Designing a minibinder for an Aquimarina DUF1508 protein

We start with a minibinder of 85 residues that has no settled position on its target: the model cannot say with confidence where it sits. That target is a DUF1508 domain-containing protein from Aquimarina.

Target sequence: MFYIEKDQNDNYVFHLKSDDKHTIASSKPYSDLSAINKEIDYVAQNTNLDRIYERKTTKNGQFYFNILDQELQTAAASQLYNSKAGLENGIKAAKEFAKQHQIKKVF

Starting design: MRVFFIPNPKDVFKAKQILLENGFQAELLLLPPSVRSVKKDGKSRKKKFEKNVLVVTVEPPEGKTEEDAVKLLKEYGIEVLVVEQ

Structure prediction before any mutation:
């Protein structure tokens, strides 16, 4: 499920969540609701495509992924994982919960 | 868990990316309106957050501290106020 939050400057952020307590990935801020909704729609509709997931290995051997937009720019980033198996399970969870295409506005 | 307020809002996501790349667990969170102590350069003061603001939560890896994270972000020109708990 995508949770959309808004800060005091009308910047919108989505959190892709597996439940109310667990965030898989959080987006960069977007300047308007239309822009963030278009990005959510793109992610949900294309979540099965491996190319939208950029796998990263950190300097100290941990892992995370970015979610890329249609222009292949970073739109969101995950938490850290301690193993490649954890990273792949995180990507699998992102695909599962993004394809449901459920949106909750928390503002 | 430590909470970083980043005064320049266009640096918030960049800060998360830098922290993740260097092994710090980092997440974006809305901080609700409150009055909190904040620290910059070892000096504490009160700051009133009148509205919701995006902040970065940070968990240092073993062998690193919050000060290491602040110094890291400063190297990228990102100012940080550490929200004291």
């Amino acid at each position: 499920m995508f949770y959309i939050e808004k800060d005091q400057n009308d910047n919108y952020v989505f959190h892709l969540k597996s439940d109310d307590k667990h965030t898989i990935a959080s987006s960069k801020p977007y300047s308007d609701l239309s822009a963030i909704n278009k990005e959510i729609d793109y992610v949900a509709q294309n979540t099965n495509l491996d190319r939208i997931y950029e796998r990263k290995t950190t300097k100290n051997g941990q892992f995370y992924f970015n979610i890329l937009d249609q222009e292949l720019q970073t739109a969101a980033a995950s938490q850290l994982y301690n193993s490649k198996a954890g990273l792949e399970n995180g990507i699998k969870a992102a695909k599962e919960f993004a394809k449901q295409h459920q949106i909750k506005k928390v503002f | 868990m430590r909470v970083f307020f980043i005064p320049n809002p266009k640096d918030v996501f960049k800060a998360k990316q830098i922290l993740l790349e260097n092994g710090f667990q980092a997440e974006l969170l809305l901080l609700p309106p409150s009055v909190r102590s904040v620290k910059k350069d070892g000096k504490s003061r009160k700051k009133k957050f009148e509205k919701n603001v995006l902040v970065v939560t940070v968990e240092p890896p073993e062998g690193k501290t919050e000060e290491d994270a602040v110094k890291l972000l400063k190297e990228y020109g990102i100012e940080v106020l550490v929200v004291e708990q």

All structures and effects here are computed predictions, and none has been checked by experiment. Each candidate is made from the best design so far, which we call the parent, and is judged against it.

1. We begin with two mutations in the binder: leucine 20 to tyrosine in the first helix, and leucine 30 to arginine in the second strand. Neither leucine has a reliable partner on the target. The predicted effect is negative. The placement remains uncertain, and we cannot tell which of the larger, more polar side chains is responsible.

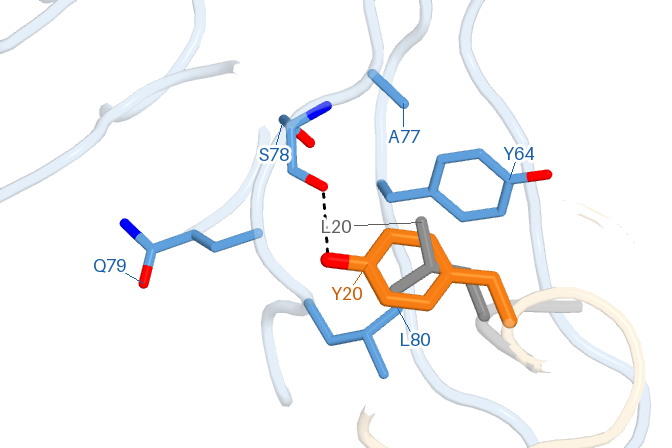
Leucine 20 to tyrosine, with the old side chain in gray, the new one in orange, and target residues including Tyr64 and Leu80 in blue. The close-ups each come from a single predicted structure, whose polar contacts are dashed; the text counts only contacts that most of the models share.

2. Next we change glutamate 21 to alanine, trimming an acidic helix residue that has no dependable contacts. Predicted binding is essentially unchanged. Ala21 makes a backbone-to-backbone hydrogen bond with the target's Lys59, a kind of bond that needs no particular side chain. It brings no clear gain, so we keep the parent.

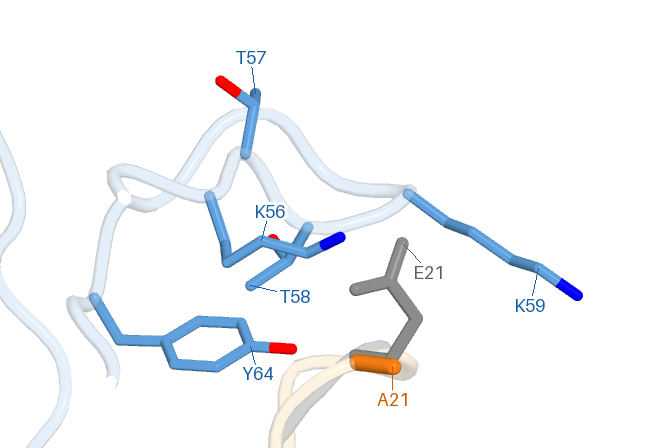
Glutamate 21 to alanine, near target residues Lys56 to Lys59 and Tyr64.

3. Earlier in the same helix, we take phenylalanine 13 to leucine. What the ring touches in the parent is unclear. This candidate is less likely to bind, by the model. Leucine is still hydrophobic but lacks the flat aromatic face, which may matter, though there are no trustworthy contacts to confirm it.

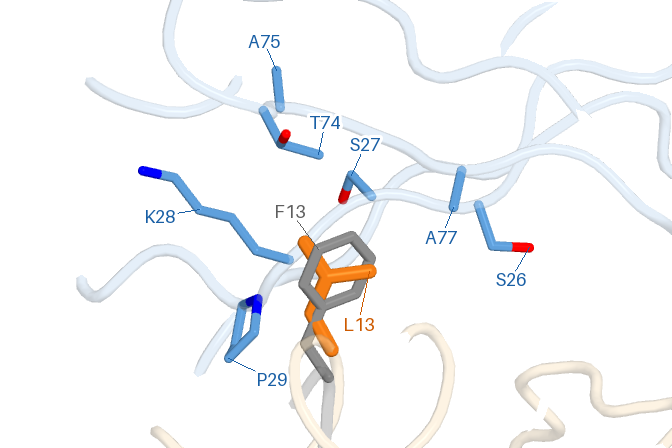
Phenylalanine 13 to leucine, with target residues including Ser27, Lys28, Thr74 and Ala77.

4. Over in the fifth strand, leucine 54 to asparagine puts a polar amide in place of a hydrophobic side chain with no established partner. The mutation is predicted to be harmless, but offers no benefit and is not kept. The binder still lacks a definite position.

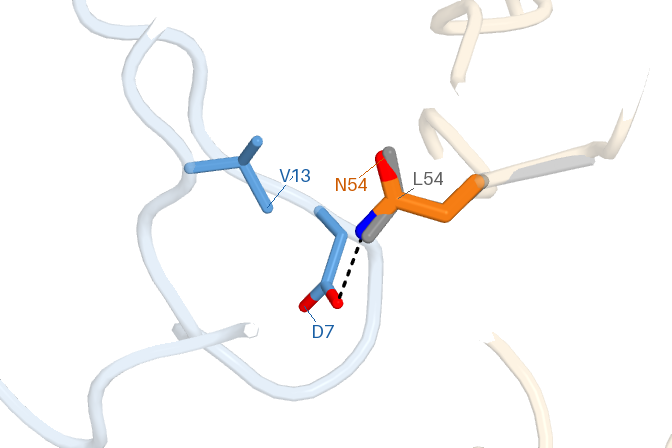
Leucine 54 to asparagine, beside the target's Asp7 and Val13.

5. We return to the helix with glutamate 21 to aspartate, keeping the charge and shortening a side chain whose contacts are undefined. The modelled interface deteriorates. No reliable contacts emerge. Aspartate suits a helix less well than glutamate or alanine, which could explain why the two replacements fare differently.

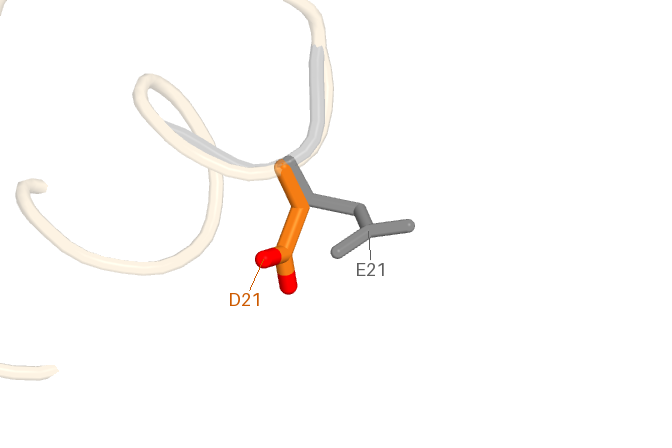
Glutamate 21 to aspartate, with the parent laid onto the new pose and no target residue close enough to draw.

6. Now consider glutamine 25 to leucine, in the second strand, where the parent's amide has no identifiable partner. This is predicted to impair binding. The model remains unsure where the binder belongs, so contacts cannot explain the loss.

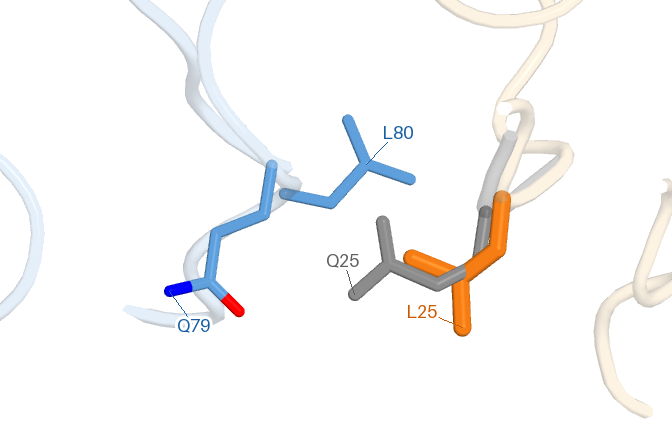
Glutamine 25 to leucine, alongside the target's Gln79 and Leu80.

7. At that same unplaced residue, we try glutamine 25 to methionine. The predicted effect is neutral. Met25 rests against the target's Leu80, a reasonable pairing of nonpolar side chains, but apparently not enough to help. The starting design remains the parent.

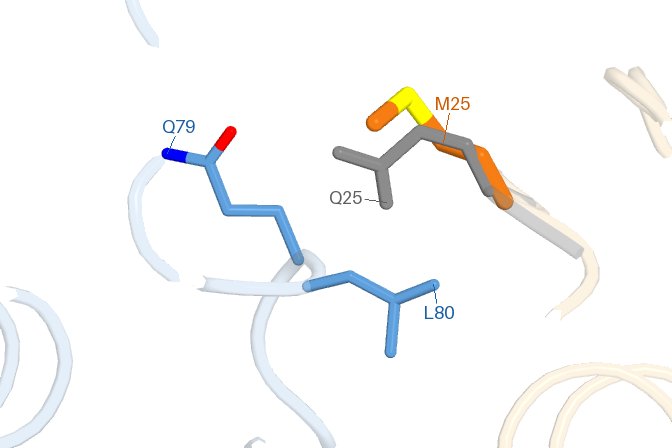
Glutamine 25 to methionine, alongside the target's Gln79 and Leu80.

8. This candidate pairs leucine 20 to tyrosine in the helix with lysine 51 to methionine in a loop. We cannot assign contacts to either original residue. Together the mutations are predicted to be harmful, and the placement stays unresolved. Both candidates carrying Tyr20 have lost ground, which casts suspicion on it, although neither tests it alone.

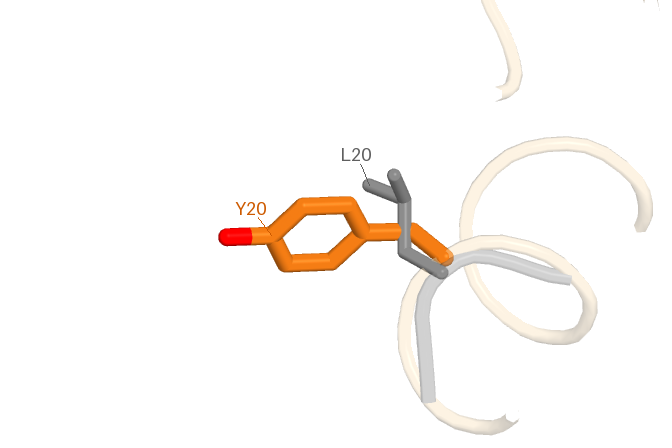
Leucine 20 to tyrosine, with the parent overlaid on the new pose and no target residue within drawing range.

9. With phenylalanine 13 to valine, we revisit the helix ring whose partners are undetermined. The model makes this candidate less likely to bind, again without a convincing position. Both smaller aliphatic replacements do worse than phenylalanine, suggesting that its size or shape is useful.

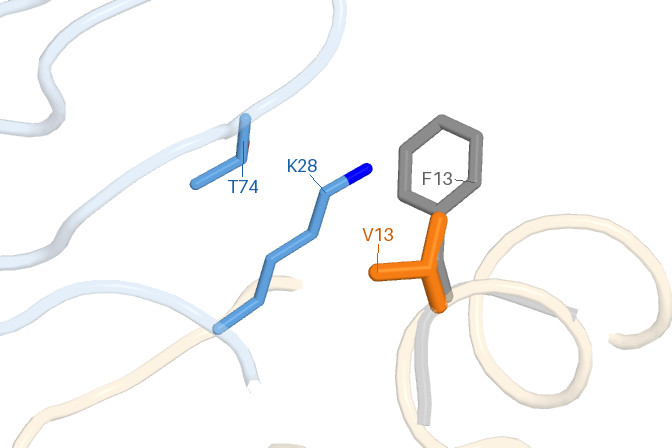
Phenylalanine 13 to valine, with the parent overlaid on the new pose, near the target's Lys28 and Thr74.

10. Back in the fifth strand, we change leucine 54 to arginine. The leucine has no contacts we can rely on. The modelled interface improves greatly. Arg54 forms a salt bridge with the target's Glu5, lies against its Asp7 and Val13, and makes a backbone hydrogen bond to its Gln8. Arginine offers a long stem for packing and a positive tip for this acidic patch. Since neutral asparagine makes no difference here, charge and reach probably anchor the binder. This candidate becomes the parent.

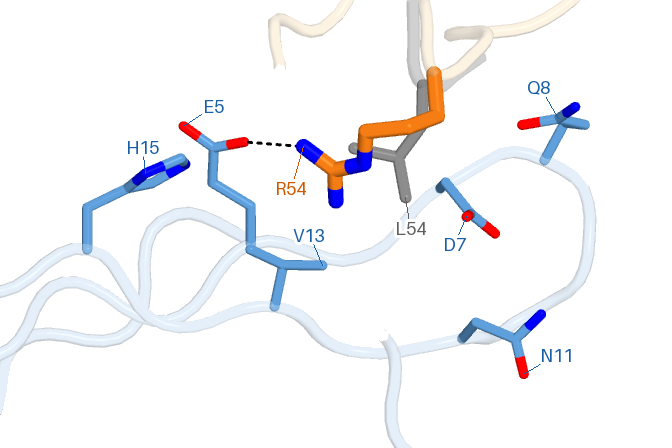
Leucine 54 to arginine, among target residues including Glu5, Asp7, Gln8 and Val13.

11. Now arginine 54 to glutamate reverses the charge of the residue that pairs with the target's Glu5 and touches Asp7, Gln8 and Val13. The predicted effect is strongly negative. The binder loses its defined position, plausibly because the salt bridge is gone and a carboxylate would be repelled by both target acids. We keep Arg54.

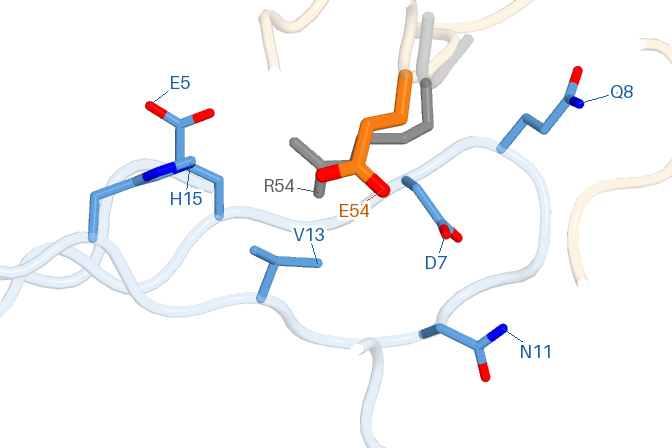
Arginine 54 to glutamate, among target residues including Glu5, Asp7, Gln8 and Val13.

12. Two loop mutations come together: glycine 23 to glutamate and proline 61 to threonine. Gly23 only grazes the target's Thr58, Asn60, Gln62 and Leu80, while Pro61 just brushes that same Asn60. The pair is predicted to impair binding severely, and the placement becomes uncertain. Glycine permits unusual backbone angles and proline restricts them, so altered loop shape may be the cause, but we cannot separate the two effects.

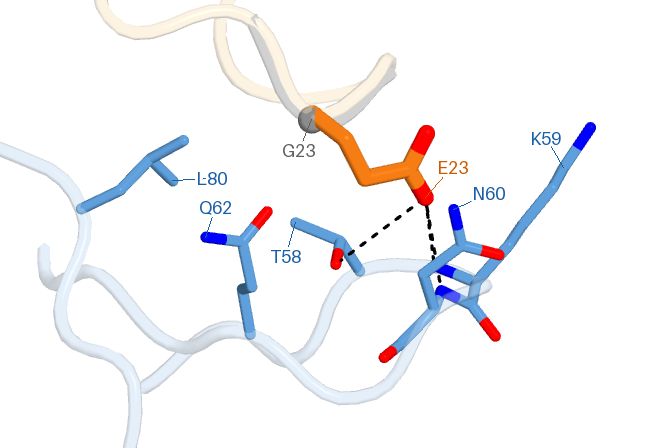
Glycine 23 to glutamate, near target residues including Thr58, Asn60, Gln62 and Leu80.

13. In the helix we take lysine 16 to isoleucine. The lysine leans on the target's Ala77 and hydrogen bonds to its backbone. The modelled interface deteriorates sharply, leaving no dependable binding position. Isoleucine's short, branched side chain cannot donate a hydrogen bond, so the likely cost is a polar tether to the target strand.

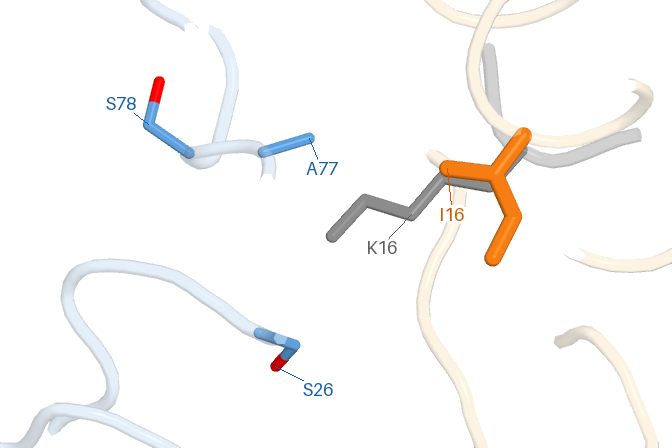
Lysine 16 to isoleucine, with the target's Ser26, Ala77 and Ser78.

14. Phenylalanine 24 to tyrosine adds a hydroxyl to a loop residue in glancing contact with the target's Leu80. The mutation is predicted to be helpful. Tyr24 touches Leu80 just as lightly, while elsewhere the binder's Leu28 settles against the target's Val13. The local contacts do not explain the gain; a small shift in how the binder sits might. We carry Tyr24 forward with Arg54.

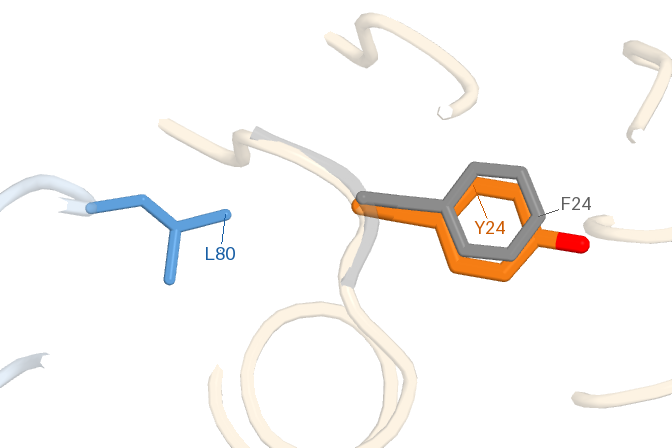
Phenylalanine 24 to tyrosine, next to the target's Leu80.

15. Here we combine lysine 16 to isoleucine with glutamine 25 to proline. In the parent, Lys16 bonds to the target's Ala77, and Gln25 lies against the target's Gln79 and Leu80, hydrogen bonding to the latter's backbone. This candidate is far less likely to bind, by the model. Ile16 has no lasting contact, and Pro25 retains only the packing with Leu80. The binder's Glu21 also leaves the target's Tyr64. Arg54 trades its bond to the target's Gln8 for a salt bridge with Asp7 and a hydrogen bond to the Asn11 backbone. Ile16 is very damaging alone, so we cannot judge the proline's share.

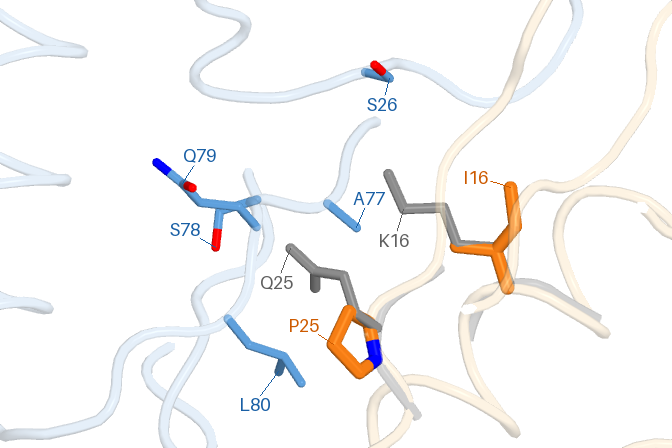
Glutamine 25 to proline and lysine 16 to isoleucine, with target residues Ser26 and Ala77 to Leu80.

16. Within the helix, we change lysine 16 to tryptophan and glutamate 21 to glutamine. Lys16 holds the target's Ala77, while Glu21 rests on the target's Tyr64 and shares a backbone hydrogen bond with its Lys59. The combination is predicted to be very harmful. Trp16 meets the target's Ser26 and Ala77 without the hydrogen bond, and Gln21 keeps only its backbone bond. The binder's Phe13 also loses contact with the target's Ser27, Ala76 and Ala77. Perhaps the bulky indole pushes that part of the helix away, though neither mutation is isolated.

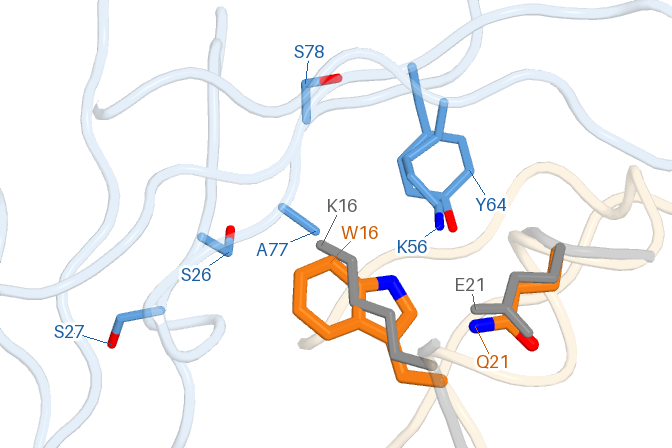
Glutamate 21 to glutamine and lysine 16 to tryptophan, with target residues including Ser26, Tyr64 and Ala77.

17. Asparagine 52 to proline alters a loop residue whose backbone hydrogen bonds to the backbone of the target's Gln8. The predicted effect is negative. That bond survives, so the contacts leave the result unexplained. Proline may constrain the loop unfavorably as it approaches the binder's Arg54.

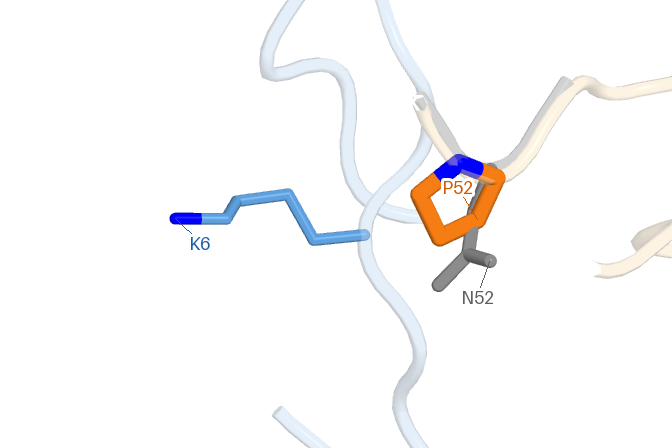
Asparagine 52 to proline, near the target's Lys6.

18. We now pair glutamine 25 to asparagine with valine 35 to proline. Gln25 touches the target's Gln79 and Leu80 and bonds to the Leu80 backbone; Val35, in the third strand, has no consistent target contact. The pair is predicted to improve binding, and both mutations are kept. Asn25 preserves the hydrogen bond and packing with Leu80 but gives up Gln79, and Pro35 makes no lasting contact. The binder's Glu21 also stops resting on the target's Tyr64. A shorter amide might fit better, or proline might adjust the fold, but the contacts do not settle the matter.

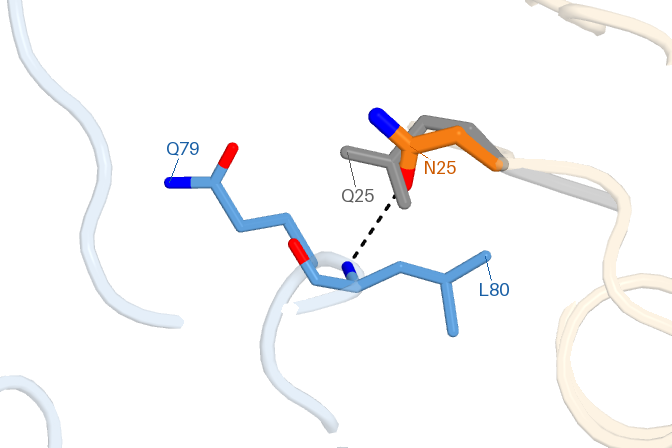
Glutamine 25 to asparagine, alongside the target's Gln79 and Leu80.

That candidate is the best overall. It carries Tyr24, Asn25, Pro35 and Arg54, has a confidently modelled interface, and is predicted to be far more likely to bind than the starting design.

Final design: MRVFFIPNPKDVFKAKQILLENGYNAELLLLPPSPRSVKKDGKSRKKKFEKNVRVVTVEPPEGKTEEDAVKLLKEYGIEVLVVEQ

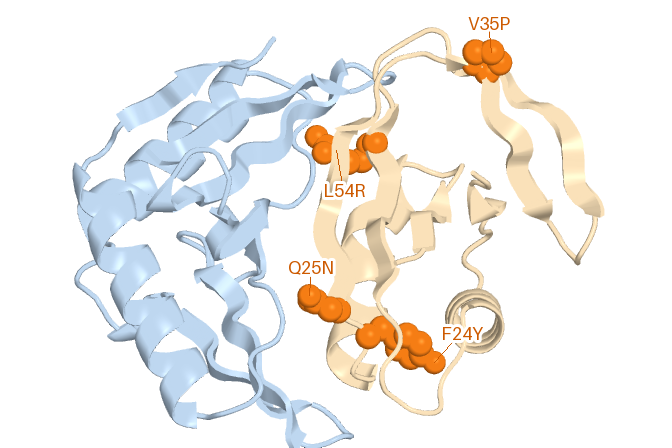
The whole final complex, with the target in pale blue, the binder in pale orange, and side chains that differ from the start as orange spheres.

So what does this target want from a binder? Above all, the predictions favor a long, positive side chain, arginine, at binder position 54, facing the target's Glu5 and Asp7. Around that anchor, binder residues Lys51, Asn52 and Val53 meet the target's Gln8, and Pro9 meets its Asn9. The binder's Leu28 covers the target's Val13, and Leu30 lies against the two acids.

The first helix supplies another major part of the interface. Here the predictions favor an aromatic Phe13, which spreads across the target's Ser27, Lys28, Thr74, Ala76 and Ala77, and a slender hydrogen bond donor, Lys16, reaching the backbone of that Ala77. Further along, Gln17 hydrogen bonds to the target's Asn66, hydrophobic Leu20 contacts its Tyr64 and Leu80, and Glu21 hydrogen bonds to its Tyr64 and the backbone of its Lys59. Just beyond the helix, the model prefers tyrosine at binder position 24 and accommodates an amide at 25 that bonds to the target's Leu80 backbone, although asparagine's benefit is seen only together with Pro35.

The predictions argue against an acid at binder position 54, smaller aliphatic residues at 13, isoleucine at 16, aspartate at 21, leucine at 25 and proline at 52. Tryptophan at 16, tyrosine at 20 and replacing Gly23 or Pro61 also look risky, though that evidence comes only from paired mutations.